# Designing a minibinder for a bacterial S23 ribosomal protein

An arginine, long and positively charged, stands among hydrophobic side chains on a helical face of the target, a bacterial S23 ribosomal protein. The binder is a 91-residue miniprotein. All structures and binding effects here come from prediction, not from laboratory experiments.

Target sequence: MSLPKSLLDLKLVQETRKFIVIIYRITDLLPDTEKYGLVSQMRRAVTSILANIVEGYGRETKKDKLHFYIIARGSFREIECFILILKDLSYISIEQYNYLVKSKDVVGGLLTNFIKSKS

Starting binder: MKPFGLVIVSKSGNIIFRDDDGDEIIIKPDGSKNSEKIKKILSALKSKEEEKKLLKQLKALRKEAKKRKLPKSVKHIDALTKALKKKMKKR

Structure prediction before any mutation:
């Protein structure tokens, strides 16, 4: 079964997909010692954002939908923390950090507005 | 189209140029079409400021590629740097 066009056309979904790719590109830079640490944790968190948006979209009731969207927001907060840690450990340059923050802020704003519109 | 907010070299040696719209140009260490990709990268630069920004990014990228012992990637970074400097002289 293919995902519906109405879901794929959401700006939130499009920008979250772009953000996921950025996180995968950035976590490829991390040392091998982080393979089961920050690499795994960041990739789990960022993909969970999209997974929970998709899960909520498929739910029948407003209450069920909102439950999953709030879980997506929790995963977004996790990735925000991990991005700070990448900077703190000097795993990424300031230019890479600023690029991540810009992309993160786009997704964060869209997710916040999306949740407001559904509550 | 704004040029390359993210420029990285992967552990496998891929050089990834990502713009603000999420479009990527990827120079692979063993890629056969890298000269066309270099032309495409240079054609995206519309101002001296953008050219200077990419030059700084390439200097940092070269240091990282050397540190990771990626000689084919260093070669491609050097080729792009040379082509960029040539473009910058022409105005």
């Amino acid at each position: 079964m293919s995902l519906p066009k109405s879901l794929l056309d959401l700006k939130l979904v499009q920008e979250t997909r772009k953000f996921i790719v950025i996180i995968y590109r950035i976590t490829d830079l991390l040392p091998d010692t982080e393979k089961y640490g920050l690499v795994s944790q960041m990739r789990r968190a960022v993909t969970s954002i999209l997974a929970n948006i998709v899960e909520g979209y498929g739910r029948e009731t407003k209450k069920d939908k909102l439950h999953f969207y709030i879980i997506a927001r929790g995963s977004f907060r996790e990735i925000e923390c991990f991005i700070l840690i990448l900077k703190d450990l000097s795993y990424i340059s300031i230019e890479q950090y600023n690029y991540l923050v810009k992309s993160k802020d786009v997704v964060g704003g869209l997710l916040t507005n999306f949740i407001k519109s559904k509550s | 189209m704004k040029p390359f907010g993210l420029v990285i070299v992967s552990k496998s040696g891929n050089i990834i140029f990502r713009d603000d719209d999420g479009d990527e140009i990827i120079i692979k260490p063993d890629g056969s079409k890298n000269s066309e990709k270099i032309k495409k990268i240079l054609s995206a630069l519309k101002s001296k400021e953008e050219e200077k920004k990419l030059l700084k990014q390439l200097k940092a990228l070269r240091k990282e590629a050397k540190k990771r012992k990626l000689p084919k990637s260093v070669k491609h970074i050097d080729a792009l740097t040379k082509a960029l400097k040539k473009k910058m002289k022409k105005r």

Each step edits the incumbent, the best design so far, and is compared with it. Residues belong to the binder unless marked as the target's.

Step 1. Problem: Lys11, in a loop, contacts target Leu30 and Pro31 and salt-bridges to target Asp32. Arg18, on strand 2, contacts target Lys18, Ile22 and Tyr99. What follows from tyrosine in place of Lys11 and aspartate in place of Arg18? Solution: Predicted binding is much weaker, with no reliable pose. Losing the salt bridge or bringing an acid near hydrophobic groups could be responsible.

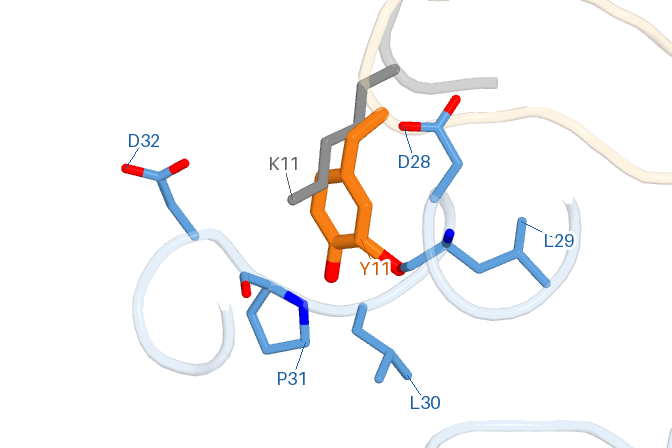
Tyrosine in place of Lys11 near target Pro31 and Asp32, with the old side chain gray, the new one orange and target residues blue. Each close-up shows one of several predicted models, with close polar atoms joined by dashes; the text counts only contacts that most of the models share.

Step 2. Problem: Arg68, on helix 2, hydrogen-bonds to the backbone of target Leu29. How does phenylalanine there fare, with glutamate in place of Arg18? Solution: The pair ranks far worse and docks uncertainly. Phenylalanine cannot donate that bond, and an acid may again suit position 18 poorly.

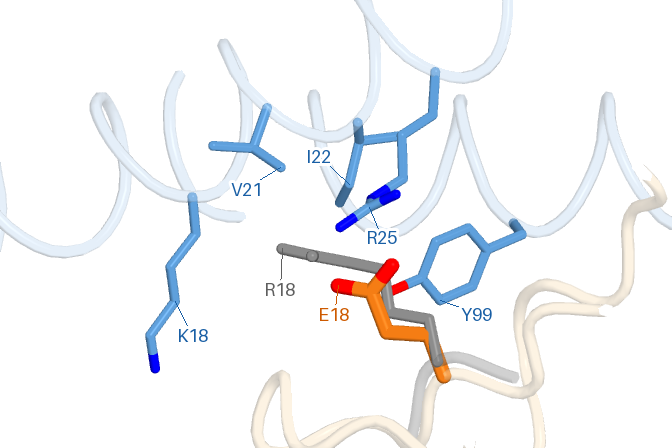
Glutamate in place of Arg18 near target Lys18, Ile22 and Tyr99.

Step 3. Problem: Pro3, Gly22 and Glu64 lack steady target contacts. What if they become alanine, valine and glutamine respectively, with methionine in place of Arg18? Solution: Predicted binding is stronger, and all four edits are kept. Met18 lies against target Arg25, Val22 on strand 3 meets target Lys18 and Ile22, and Gln64 hydrogen-bonds to target Gln96. Elsewhere, Asp21 gains a salt bridge to target Lys18. Added nonpolar packing plausibly helps, though no edit is isolated.

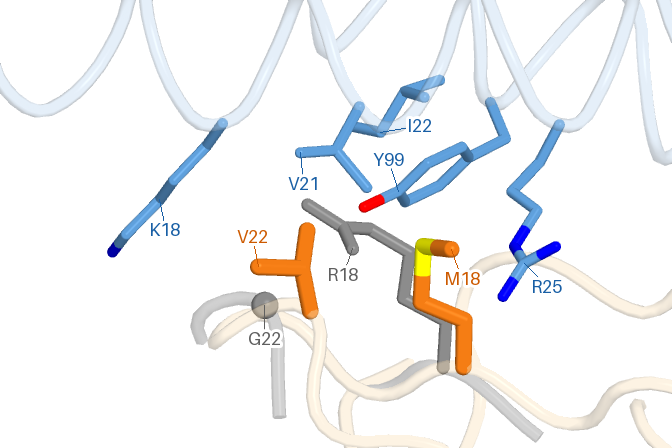
Methionine in place of Arg18 and valine in place of Gly22 near target Lys18, Ile22 and Arg25.

Step 4. Problem: Leu6, on strand 1, rests on target Ile26, Gln96 and Tyr99. Gly5 and Asp19 graze target Tyr99, and Leu61 grazes target Gln96. What about lysine in place of Leu6, isoleucine at 5 and 61, and tyrosine at 19? Solution: The set is predicted to be highly damaging, leaving no dependable pose. Burying a charge at position 6 is one possible cause.

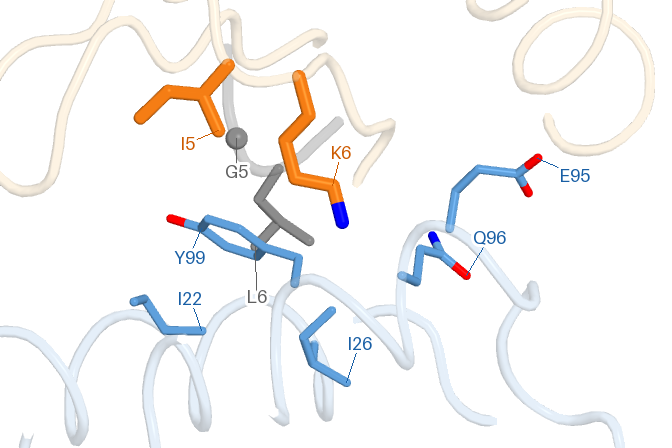
Lysine in place of Leu6 and isoleucine in place of Gly5 near target Ile26, Gln96 and Tyr99.

Step 5. Problem: The backbone of Val7 hydrogen-bonds to target Gln96. What does histidine there do, with phenylalanine in place of Gly5? Solution: The design ranks far worse, and its placement is unresolved. Larger side chains may distort strand 1.

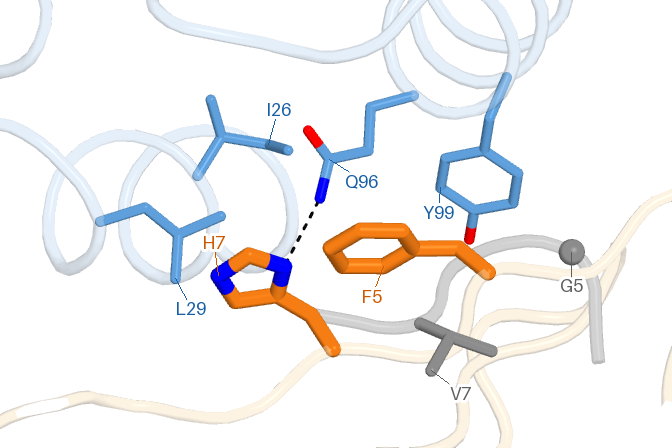
Phenylalanine in place of Gly5 and histidine in place of Val7 near target Gln96 and Tyr99.

Step 6. Problem: Neither Ile27 on strand 3 nor Ile41 on helix 1 steadily touches the target. What comes of leucine in place of Ile27 and valine in place of Ile41? Solution: The pair is predicted to be advantageous and joins the incumbent. Neither new residue reaches the target, and Leu6 loses touch with target Ile26, so contacts do not explain the gain.

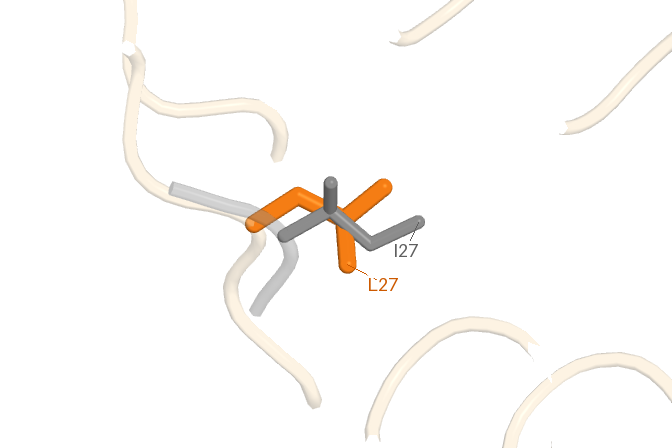
Leucine in place of Ile27, with no target residue close enough to draw.

Step 7. Problem: Phe4 in a loop and Phe17 on strand 2 also lack steady target contacts. What about proline in place of Phe4 and leucine in place of Phe17? Solution: This ranks better and becomes the incumbent. The effect seems indirect: neither residue engages the target, but Asp20 now hydrogen-bonds to target Tyr99 and Val22 reaches target Val21.

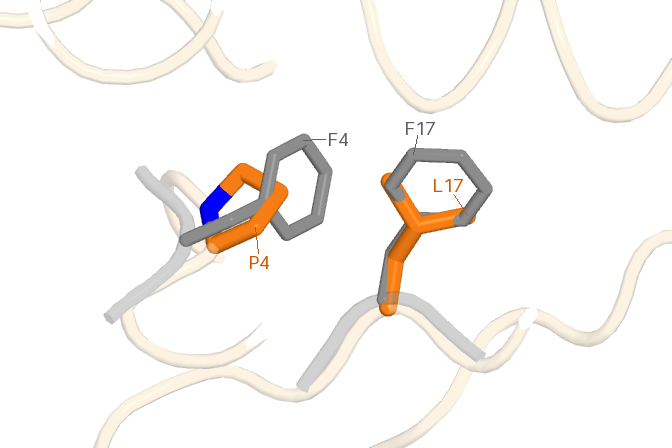
Proline in place of Phe4 and leucine in place of Phe17, with no target residue close enough to draw.

Step 8. Problem: On helix 2, Leu61 skims target Gln96 and Arg68 bonds to the backbone of target Leu29. How do tyrosine at 61 and tryptophan at 68 fare? Solution: Predicted binding is far weaker, and no trustworthy pose emerges. The rings may crowd this helix.

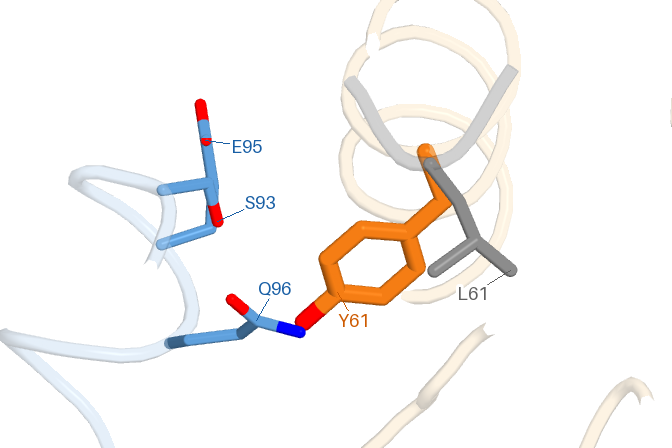
Tyrosine in place of Leu61 near target Ser93, Glu95 and Gln96.

Step 9. Problem: Ile8, on strand 1, sits against target Arg25 and Leu29. Lys11 pairs backbones with target Asp28 and salt-bridges to target Asp32. What follows from valine in place of Ile8 and phenylalanine in place of Lys11? Solution: The result ranks far worse, without a credible pose. Valine offers less packing surface and phenylalanine has no charge, so either could contribute.

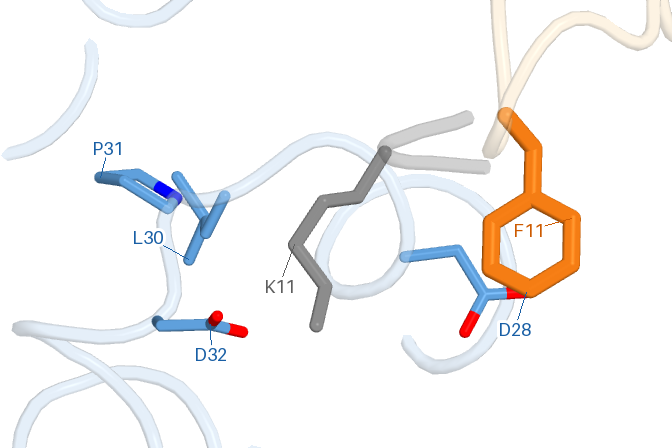
Phenylalanine in place of Lys11, laid onto the incumbent's pose near target Asp28 and Asp32.

Step 10. Problem: Val7 bonds through its backbone to target Gln96, and Arg68 to the backbone of target Leu29. What if both become phenylalanine? Solution: The pair is predicted to be severely damaging. Phe7 keeps its backbone bond, but Phe68 only brushes target Leu29. The lost hydrogen bond is a likely factor.

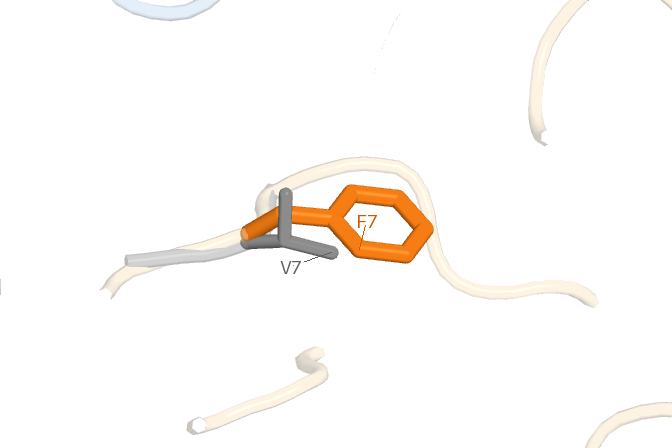
Phenylalanine in place of Val7, with no target residue close enough to draw.

Step 11. Problem: Glu24, on strand 3, salt-bridges to target Arg25, while Leu61 hardly meets target Gln96. What about serine in place of Glu24 and methionine in place of Leu61? Solution: Predicted binding is weaker. Met61 gains contact with target Gln96, but the salt bridge and Gln64's hydrogen bond disappear, probably outweighing it.

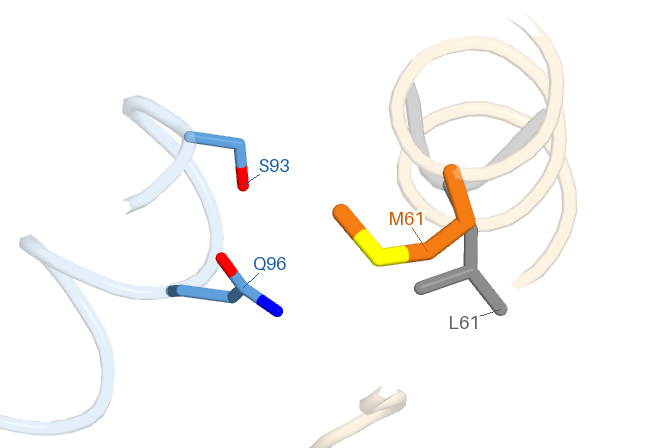
Methionine in place of Leu61 near target Ser93 and Gln96.

Step 12. Problem: Leu6 covers target Ile26, Gln96 and Tyr99, Ser10 grazes target Asp28 and Leu29, and Met18 and Glu24 engage target Arg25. What if these four become isoleucine, glycine, phenylalanine and glutamine respectively? Solution: The design ranks far worse. Phe18 still meets target Arg25, but Ile6 misses target Ile26 and neutral Gln24 cannot form the salt bridge. Both losses may matter.

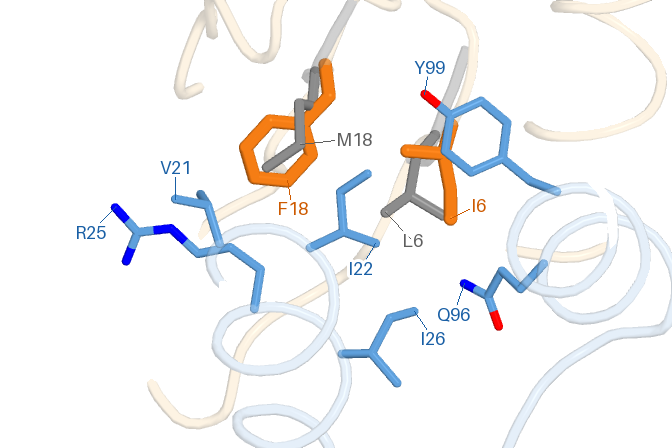
Isoleucine in place of Leu6 and phenylalanine in place of Met18 near target Arg25, Ile26 and Tyr99.

Step 13. Problem: Ile8 lies on target Arg25 and Leu29, and Ile26 skims target Arg25. How do leucine in place of Ile8 and methionine in place of Ile26 fare? Solution: They are predicted to be damaging. Leu8 adds contact with target Ile26, yet Met26 makes no steady contact, Ile16 leaves target Arg25 and Lys11 loses its backbone bond. Leucine's different branching may shift its neighbours.

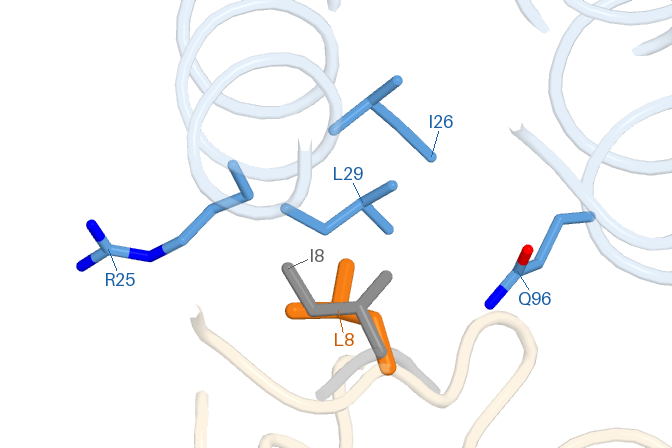
Leucine in place of Ile8 near target Arg25, Ile26 and Leu29.

Step 14. Problem: Val22 touches target Lys18, Val21 and Ile22, and Lys56 touches target Glu95. Gln64 and Arg68 hydrogen-bond to target Gln96 and Leu29. What about isoleucine at 22, leucine at 56, asparagine at 64 and lysine at 68? Solution: This ranks worse. Positions 22 and 68 keep their contacts, but Leu56 scarcely meets target Glu95 and Asn64 loses its bond, perhaps because both are shorter.

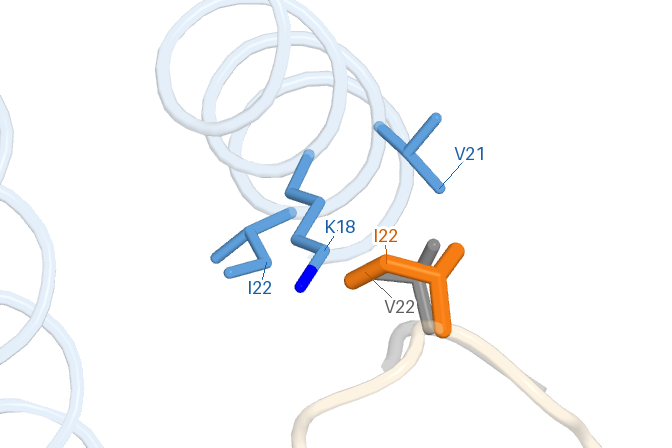
Isoleucine in place of Val22 near target Lys18, Val21 and Ile22.

Step 15. Problem: What happens with leucine in place of Ile8, beside target Arg25 and Leu29, and glycine in place of Val22, beside target Val21 and Ile22? Solution: Predicted binding is weaker. Leu8 trades target Leu29 for target Gln96, Gly22 makes no steady contact, and Lys11 again loses its backbone bond. Reduced hydrophobic packing is a likely cost.

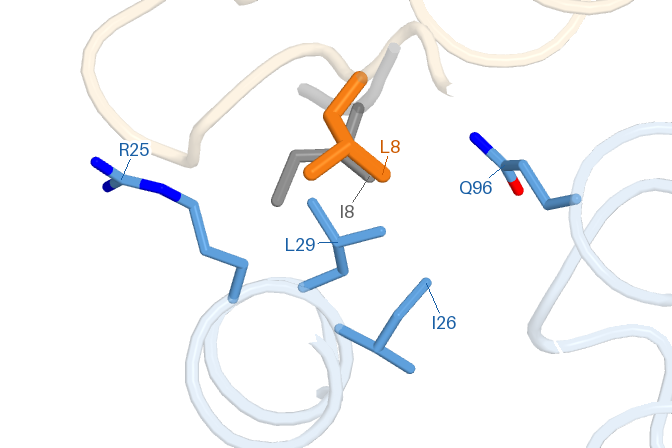
Leucine in place of Ile8 near target Arg25, Leu29 and Gln96.

Step 16. Problem: Val9 grazes target Leu29, and Gln57 on helix 2 rests on target Glu95. What comes of alanine in place of Val9 and lysine in place of Gln57? Solution: The pair is predicted to be tolerated, ranking about level, so the incumbent stays. Both contacts persist, and Lys56 gains a salt bridge to target Glu95, possibly too exposed to add much.

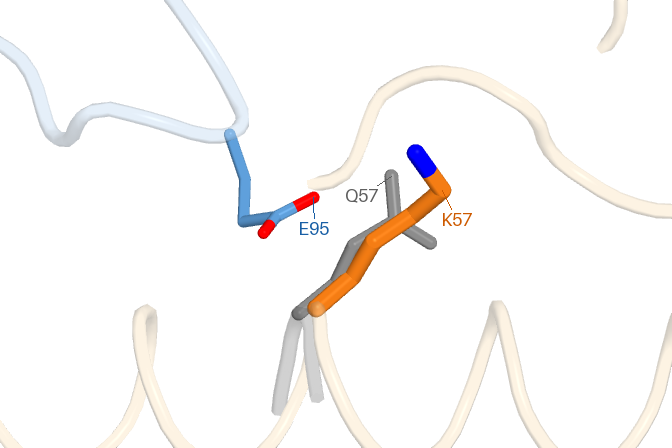
Lysine in place of Gln57 near target Glu95.

Step 17. Problem: Ser10 skims target Asp28, Asp21 salt-bridges to target Lys18, Val22 covers target Val21 and Ile22, and Ala60 grazes target Ser93. What if these four become aspartate, serine, glutamine and isoleucine respectively? Solution: The design ranks far worse. Gln22 bonds to the backbone of target Lys18 and Ile60 meets target Ser93, but Ser21 loses the salt bridge and Asp10 approaches target Asp28. Repulsion between those acids probably contributes.

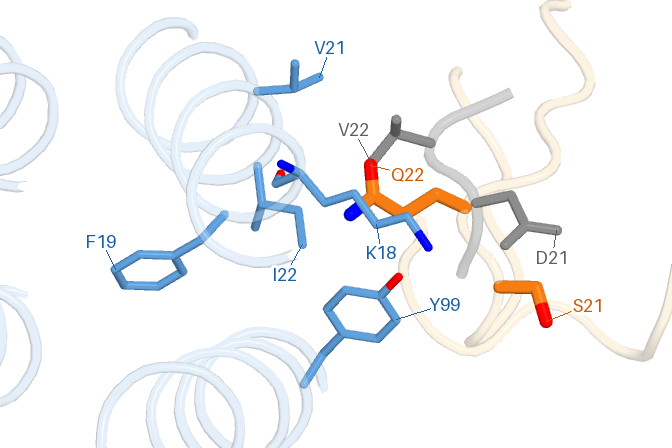
Glutamine in place of Val22 and serine in place of Asp21 near target Lys18, Val21 and Ile22.

The best design is the incumbent from step 7, carrying the edits of steps 3, 6 and 7. It ranks far better than the start and has a confidently predicted interface.

Final binder: MKAPGLVIVSKSGNIILMDDDVDEIILKPDGSKNSEKIKKVLSALKSKEEEKKLLKQLKALRKQAKKRKLPKSVKHIDALTKALKKKMKKR

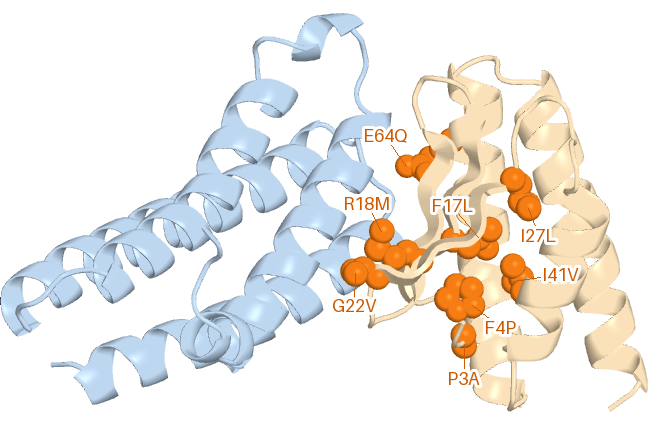
The final complex, with the target pale blue, the binder pale orange and side chains that differ from the start as orange spheres.

Because edits always came in groups, individual preferences remain inferences. The predictions favor a nonpolar centre: Leu6 on target Ile26 and Tyr99, Ile8 on target Arg25 and Leu29, Ile16 and Met18 along target Arg25, and Val22 on target Val21 and Ile22.

Around it they favor complementary charges, pairing Lys11 with target Asp32, Asp21 with target Lys18, and Glu24 with target Arg25. They also favor hydrogen bonds from Asp20 to target Tyr99, from Gln64 and the Val7 backbone to target Gln96, and from Arg68 to the backbone of target Leu29.

The predictions argue against acids at 10 or 18, lysine at 6, leucine or valine at 8, larger residues at 5 and 7, aromatic rings at 11 or 68, and loss of the charge at 24.